Client: The target is a DNA-binding helix-turn-helix protein from Clostridium: MEILTLGEKIKRRRKELDMTLKDLAADRITPGQISLVESGRSNPSMDLLEYLAGALKTSTEYLMESEETQAEKICMYYEQMAEAYILTEDYITAEKYIENAMFYAEKYNLEYRKAKNLHLRATIHKRKR

The starting nanobody, numbered sequentially along its chain, is: QVQLQESGGGLVQAGGSLRLSCATSTHLSSGVPFAWFRQAPGKEREFVAVLPGNGGSTDYANSVKNRFTISRDNAKNTVYLQMNSLKPEDTAVYYCAAANLFSSGDSSSNAWNWGQGTQVTVSS

Modelled complex:
């Protein structure tokens, strides 16, 4: 999973909906201005961001999500996958997911996520016994 | 809260194919992981397949690898499980799930938001 910029979230979501720049711009803005927003060269106003969220069938909260919040969500996803593989006793795969979670937890200094992943490692060692 | 409704279950002969659908009540963000789980009678619910968010790779339980395929159609707010080469051992209730990424505490037991389930029965 990746951490995305605002422009990358907009572009990726537009393509998921099979929309052109013209489709997203509609009669609200120009395709050229959408292109500048997607590349990070223009910072949209709140009014434009609300329009884009609506047109892209998403929320302004998602579009504006910080790198730290994204990193925390990525950690939580990897932790959930590790737990799923622990239950099926696939500890090799579970440990790979824990390693991925720990990478983001360390990079963004997420103390609670670090502690959770250390607990998951301990759980694997207990179950292997 | 995302509401999930599975469909497409039924009775199928061994070696057959079936496609499950999971309709969601809200638009699926590409950042929200979705999974299929299954539960056979008298067994624990087990992981089957996952569609991660944003640039992640799909993953599968070893028991279903190369037979099952998870996919999504964002325009229809629907997640699918294509099940091929079905075996009697695949008989279970199949659940669609969305990752619950807003758990506020340590060791949350509510890792997933669950659908109602759809029965799949594979006869020999």
């Amino acid at each position: 999973m990746e951490i995305l910029t605002l422009g990358e979230k907009i572009k990726r979501r537009r393509k998921e909906l099979d929309m052109t720049l013209k489709d997203l711009a509609a009669d609200r803005i120009t395709p050229g201005q959408i292109s500048l927003v997607e590349s990070g060269r223009s910072n949209p106003s709140m009014d434009l961001l609300e329009y884009l969220a609506g047109a892209l069938k998403t929320s302004t909260e998602y579009l504006m999500e910080s790198e730290e919040t994204q990193a925390e969500k990525i950690c939580m996803y990897y932790e959930q996958m590790a737990e799923a593989y622990i239950l099926t006793e696939d500890y090799i795969t579970a440990e790979k997911y824990i390693e991925n979670a720990m990478f983001y937890a360390e990079k963004y200094n997420l103390e609670y996520r670090k502690a959770k992943n250390l607990h998951l490692r301990a759980t694997i060692h207990k179950r292997k016994r | 809260q995302v509401q999930l409704q599975e469909s497409g279950g039924g009775l199928v002969q061994a070696g057959g194919s079936l496609r499950l659908s999971c309709a969601t009540s809200t638009h699926l963000s590409s950042g929200v992981p979705f999974a299929w789980f299954r539960q056979a009678p008298g067994k624990e619910r087990e992981f089957v397949a996952v569609l991660p968010g944003n640039g992640g790779s799909t993953d599968y339980a070893n028991s279903v690898k190369n037979r099952f395929t998870i996919s999504r159609d964002n325009a229809k707010n629907t997640v699918y499980l294509q099940m091929n080469s079905l075996k009697p051992e695949d008989t279970a209730v199949y659940y669609c799930a969305a990752a619950n990424l807003f758990s506020s505490g340590d060791s949350s037991s509510n890792a997933w938001n669950w659908g109602q389930g759809t029965q799949v029965t594979v006869s020999s």

Consultant: Every structure and outcome here is a computed view of the interface, with nothing measured in a lab.

Client: What does p.Gly55Asp do? The binder's Gly55, in CDR2, only grazes the target's Arg12.

Consultant: The candidate is predicted to bind much more weakly, with no reliable pose. Aspartate could in principle pair with arginine, but the loop may need glycine's small size or flexibility.

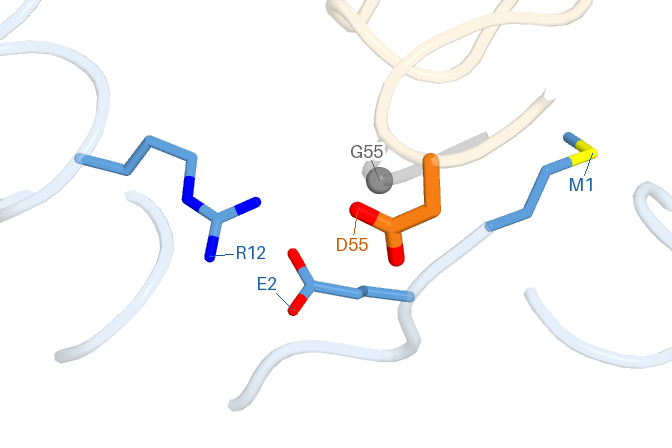
Replacement p.Gly55Asp near target Met1, Glu2 and Arg12, with the old side chain gray, the new orange and target residues blue. In every panel, a dashed line is a polar contact in that particular model; some don't hold up in repeat predictions, and the text doesn't count them.

Client: And p.Pro33Val? This CDR1 proline rests against the target's Tyr77.

Consultant: Computed binding goes down, and the pose becomes uncertain. Valine is also hydrophobic, so proline's rigid ring may be what matters.

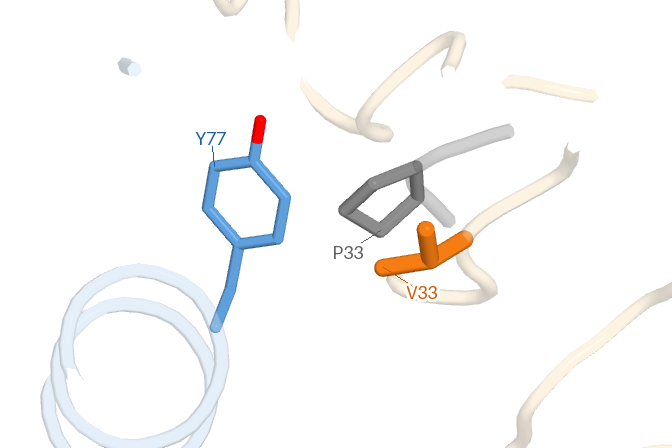
Replacement p.Pro33Val beside target Tyr77.

Client: What about p.Leu28Arg + p.Gly53Asp + p.Phe102Glu? The old residues brush the target's Arg13, Met1 and Met76, respectively.

Consultant: Predicted binding falls sharply, leaving no dependable pose. Adding a charge to each CDR may be costly, but the effects cannot be separated.

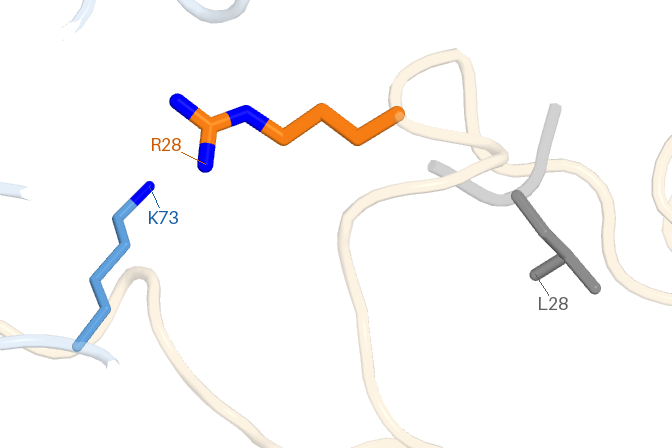
Replacement p.Leu28Arg overlaid on the parent's pose, with target Lys73.

Client: How about p.Asn54Asp? In CDR2, Asn54 forms a backbone-to-backbone hydrogen bond with the target's Glu2.

Consultant: This one is predicted to bind far more weakly and has no trustworthy pose. Aspartate could keep a backbone bond, so that contact doesn't explain the result.

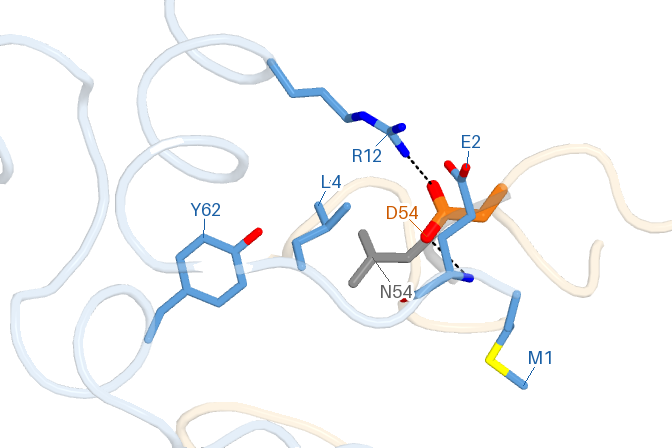
Replacement p.Asn54Asp among target Glu2, Leu4, Arg12 and Tyr62.

Client: And p.Ser107Thr, where the CDR3 serine just reaches the target's Lys116?

Consultant: Computed binding is essentially unchanged, and the parent stays. Threonine makes no lasting contact, suggesting this position contributes little.

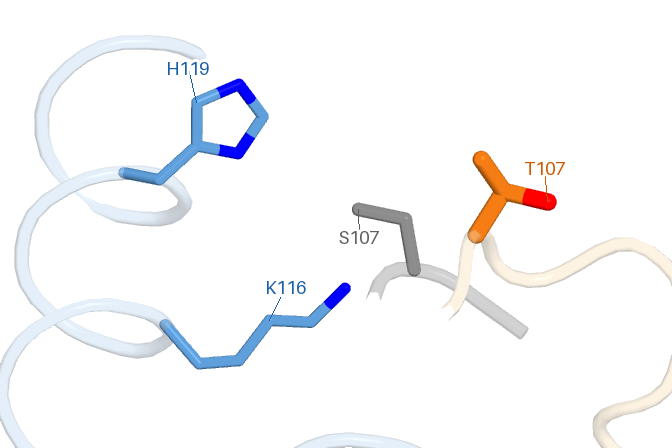
Replacement p.Ser107Thr near target Lys116 and His119.

Client: What of p.His27Leu + p.Asp59Ile? His27 in CDR1 hydrogen-bonds to the target's Arg13 and Lys57 backbone, and leans on Lys57. Asp59 in CDR2 hydrogen-bonds to target Tyr85 and Tyr97.

Consultant: Computed binding drops steeply, with no convincing pose. Neither new side chain can hydrogen-bond, a plausible cause, though either could be responsible.

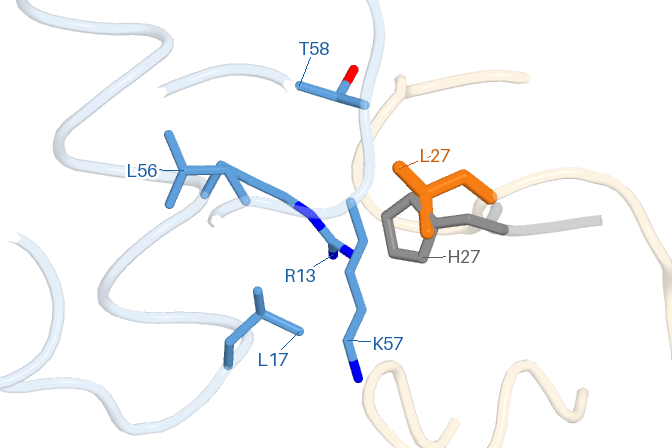
Replacement p.His27Leu overlaid on the parent's pose, near target Arg13 and Lys57.

Client: Consider p.Gly31Ala + p.Val50Gln + p.Asp59Asn. Gly31 skims the target's Met1, Val50 sits against its Tyr77 and Met81, and Asp59 bonds to its Tyr85 and Tyr97.

Consultant: The candidate is predicted to bind more weakly, and the pose shifts. Gln50 hydrogen-bonds to target Tyr77 and Tyr97, but Asn59 hardly reaches Tyr85, and the binder's Pro52 leaves Tyr77. The new bonds apparently don't repay the lost packing and aspartate bonds.

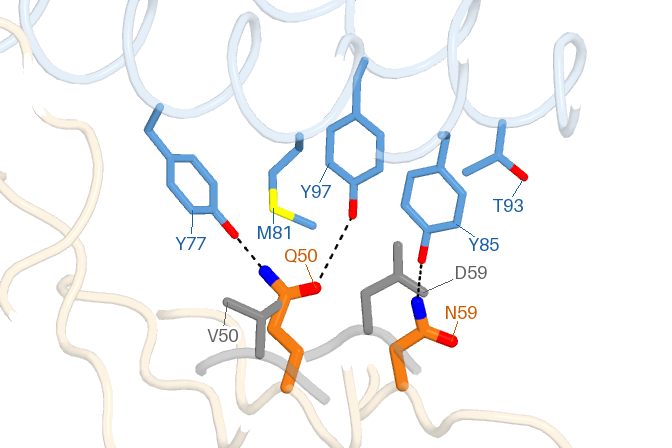
Replacements p.Val50Gln + p.Asp59Asn among target Tyr77, Met81, Tyr85 and Tyr97.

Client: And p.Ser29Asp + p.Gly53Lys + p.Ser103Thr? The originals lightly touch the target's Tyr62, Met1 and Met76, respectively.

Consultant: Much weaker binding is predicted, without a settled pose. Position 53 may lack room for a side chain, but neither candidate tests that alone.

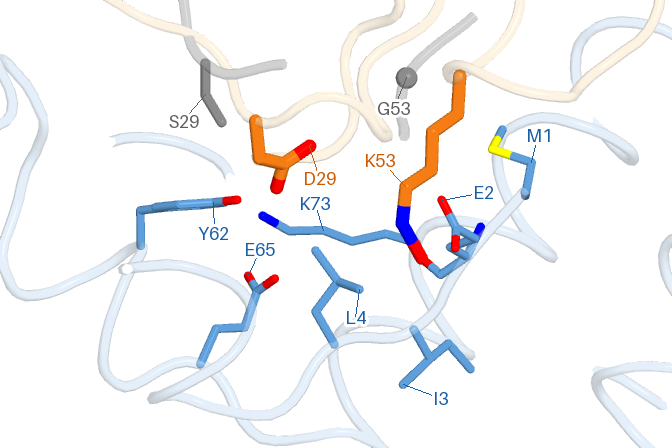
Replacements p.Gly53Lys and p.Ser29Asp near target Met1, Glu2 and Tyr62.

Client: What about p.Pro52Met + p.Gly53Ile + p.Leu101Val? Pro52 lies on the target's Tyr77, Gly53 grazes its Met1, and Leu101 in CDR3 covers its Lys73 and Met76.

Consultant: Computed binding goes down heavily, and no pose is reliable. Losing proline and glycine could reshape CDR2, while valine shortens CDR3's reach.

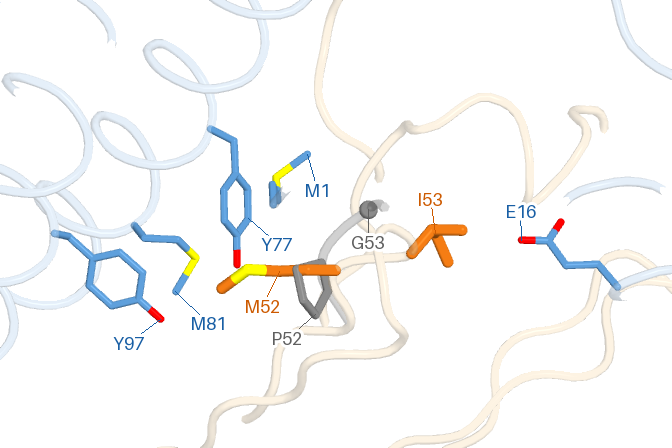
Replacements p.Pro52Met and p.Gly53Ile overlaid on the parent's pose, near target Met1, Tyr77 and Met81.

Client: And p.Ser103Ala? This CDR3 serine has only glancing contact with the target's Met76.

Consultant: It is predicted to bind more tightly and becomes the parent. Ala103 brushes target Glu72 and Met76, and the binder's Pro33 gains packing against target Met1. Shedding a hydroxyl beside methionine may help, though such faint contacts explain little.

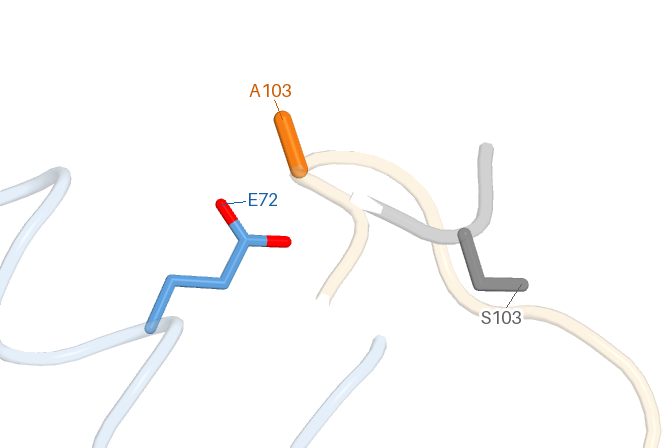
Replacement p.Ser103Ala superposed near target Glu72.

Client: How does p.Ala99Leu + p.Leu101Phe + p.Asn110Ser fare, all in CDR3? Ala99 grazes the target's Gln80, Leu101 covers its Lys73 and Met76, and Asn110 has no stable partner.

Consultant: Computed binding goes up greatly, and all three carry forward. Leu99 presses against target Tyr77 and Gln80, while Phe101 keeps Lys73 and Met76. Ser110 meets Met76 and hydrogen-bonds to Gln80, as does the binder's Trp112. Together they probably cover this helix more fully, with larger nonpolar side chains beside well-placed polar groups.

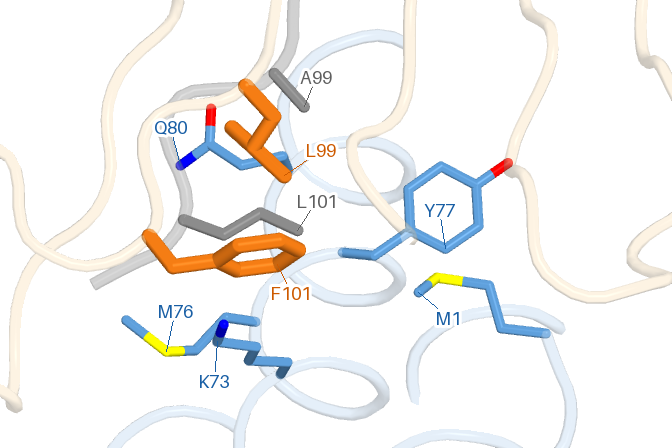
Replacements p.Leu101Phe and p.Ala99Leu against target Lys73, Met76, Tyr77 and Gln80.

Client: What about p.Asn54Ile? Besides its backbone bond to the target's Glu2, Asn54 now rests on Leu4 and Tyr62 and hydrogen-bonds to that tyrosine.

Consultant: Predicted binding weakens. Isoleucine keeps target Glu2 and Leu4 and reaches Arg12, but loses Tyr62, which suggests a polar tip is useful here.

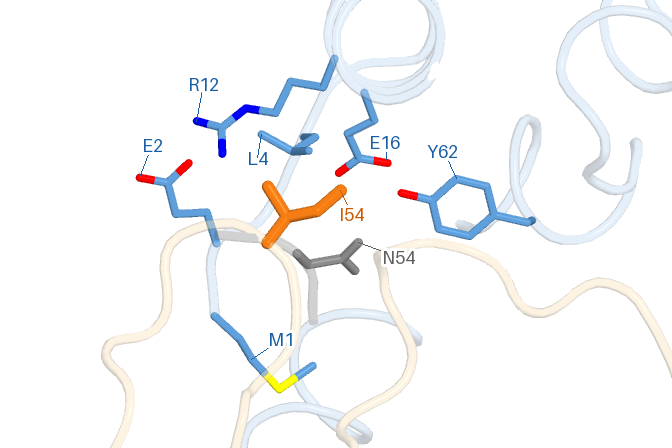
Replacement p.Asn54Ile among target Glu2, Leu4, Arg12 and Tyr62.

Client: And p.His27Tyr + p.Asn54Asp? His27 now just leans on the target's Lys57, while Asn54 holds its Glu2, Leu4 and Tyr62.

Consultant: The pair is predicted to bind more tightly and forms the new parent. Both positions keep their contacts. The binder's Asn74 gains a hydrogen bond to target Arg13, while its Arg72 loses a salt bridge to target Glu16. Tyrosine may offer lysine a broader surface, but neither replacement is isolated. Asp54 fared badly in the starting design, so its effect seems to depend on context.

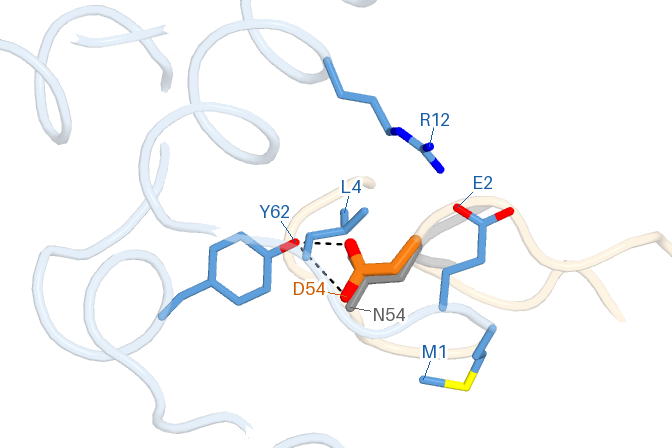
Replacement p.Asn54Asp beside target Glu2, Leu4, Arg12 and Tyr62.

Client: What of p.Ser29Ile + p.Gly55Ser + p.Phe101Thr? Ser29 skims the target's Tyr62, Gly55 its Glu2 and Arg12, and Phe101 lies across its Lys73 and Met76.

Consultant: Computed binding plunges, and the pose is unresolved. Losing the ring or, again, Gly55 could account for it.

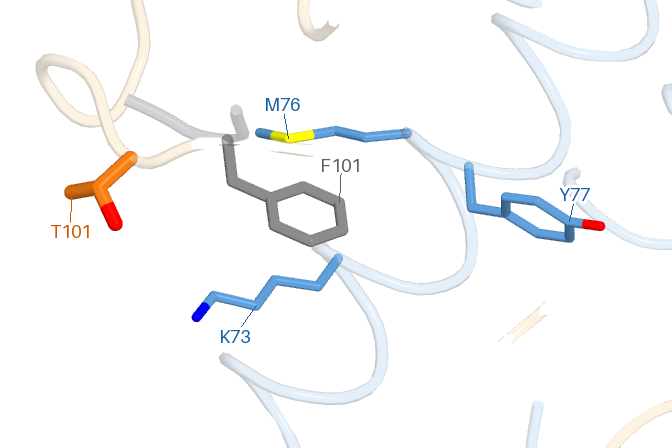
Replacement p.Phe101Thr overlaid on the parent's pose, by target Lys73, Met76 and Tyr77.

Client: And p.Tyr27His + p.Phe101Leu + p.Ser108Pro? Tyr27 rests on the target's Lys57 and Phe101 on its Lys73 and Met76. Ser108 in CDR3 touches target Tyr112 and bonds through its backbone to Arg113.

Consultant: The candidate is predicted to bind much more weakly. His27 scarcely reaches target Lys57, Leu101 keeps only Lys73, and Pro108 moves to Glu83. The binder's Ser110 also loses target Met76 and its backbone bond to Gln80. Smaller rings or side chains and a stiffened CDR3 may all contribute.

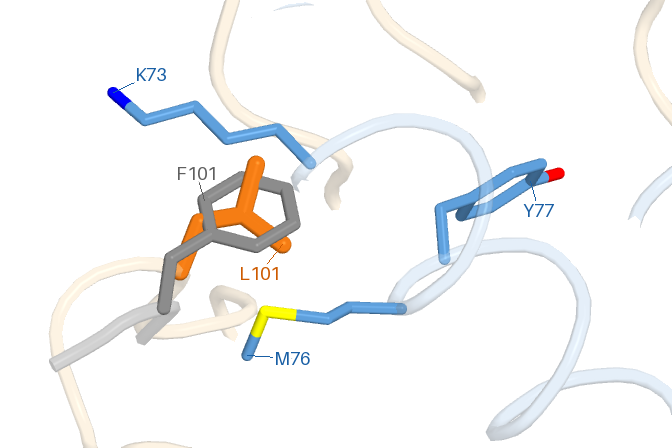
Replacement p.Phe101Leu by target Lys73, Met76 and Tyr77.

Client: How about p.Gly56Arg + p.Ser108His + p.Ser110Thr? Gly56 in CDR2 grazes the target's Met1, Ser108 holds its Tyr112 and Arg113, and Ser110 meets its Met76 and bonds twice to Gln80.

Consultant: Computed binding goes down. His108 preserves its contacts, but Thr110 merely touches target Gln80. Arg56 forms a salt bridge with target Glu2 yet sits near the like-charged Arg12, and the binder's Asp54 loses both hydrogen bonds. Those losses probably outweigh the bridge.

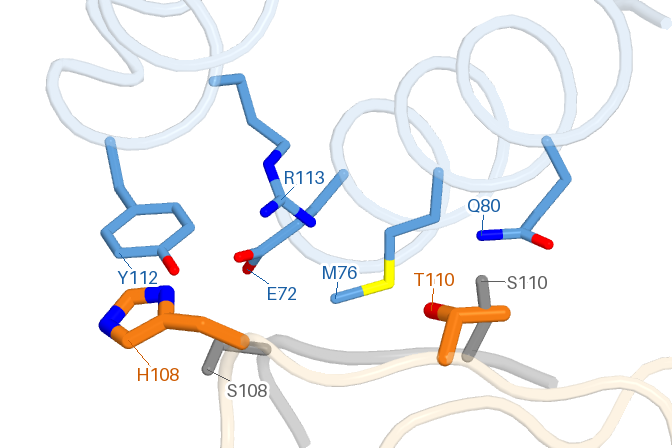
Replacements p.Ser108His and p.Ser110Thr near target Met76, Gln80, Tyr112 and Arg113.

Client: And p.Asp54Pro + p.Phe101Tyr? Asp54 engages the target's Glu2, Leu4 and Tyr62, and Phe101 its Lys73 and Met76.

Consultant: Weaker binding is predicted. Tyr101 keeps both partners, while Pro54 retains only the backbone bond to target Glu2, and the binder's Ser110 slips off target Met76. Losing Tyr62 echoes the isoleucine result, though the added hydroxyl at 101 may also matter.

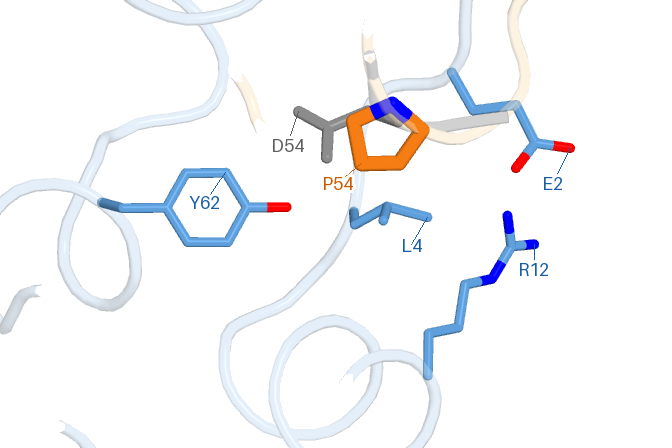
Replacement p.Asp54Pro near target Glu2, Leu4, Arg12 and Tyr62.

Client: Which design comes out best?

Consultant: The parent carrying p.His27Tyr + p.Asn54Asp + p.Ala99Leu + p.Leu101Phe + p.Ser103Ala + p.Asn110Ser. It has a confidently modelled interface and is predicted to bind far more tightly than the start: QVQLQESGGGLVQAGGSLRLSCATSTYLSSGVPFAWFRQAPGKEREFVAVLPGDGGSTDYANSVKNRFTISRDNAKNTVYLQMNSLKPEDTAVYYCAALNFFASGDSSSSAWNWGQGTQVTVSS

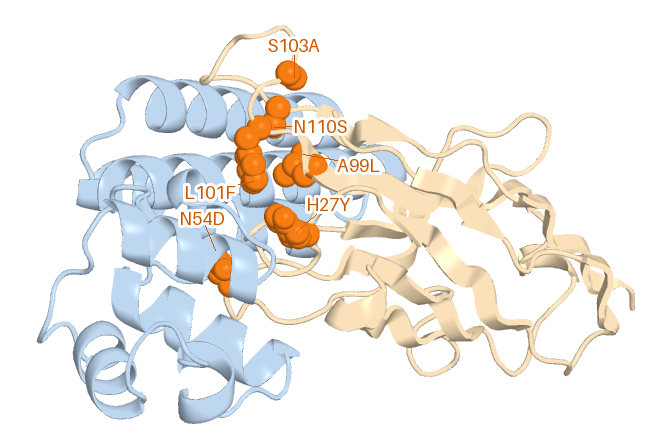
The final complex, with the target pale blue, the binder pale orange and changed side chains as orange spheres.

Client: So what does this target want from a binder?

Consultant: The predictions favor nonpolar cover along its helix bearing Lys73, Met76, Tyr77, Met81 and Tyr85, supplied by the binder's Pro33, Phe47, Val50, Pro52, Leu99, Phe101 and Phe102. Target Gln80 takes hydrogen bonds from the binder's small Ser110 and its Trp112.

Around that core, they favor binder Asp59 for target Tyr85 and Tyr97, a short polar side chain at 54 for target Tyr62, an aromatic ring at 27 against target Lys57, and alanine at 103.

They disfavor losing Pro33 or Gly55, or making position 54 nonpolar. Replacing Gly53, shrinking position 101 and putting proline at 108 also look risky, although those changes appear only in combinations.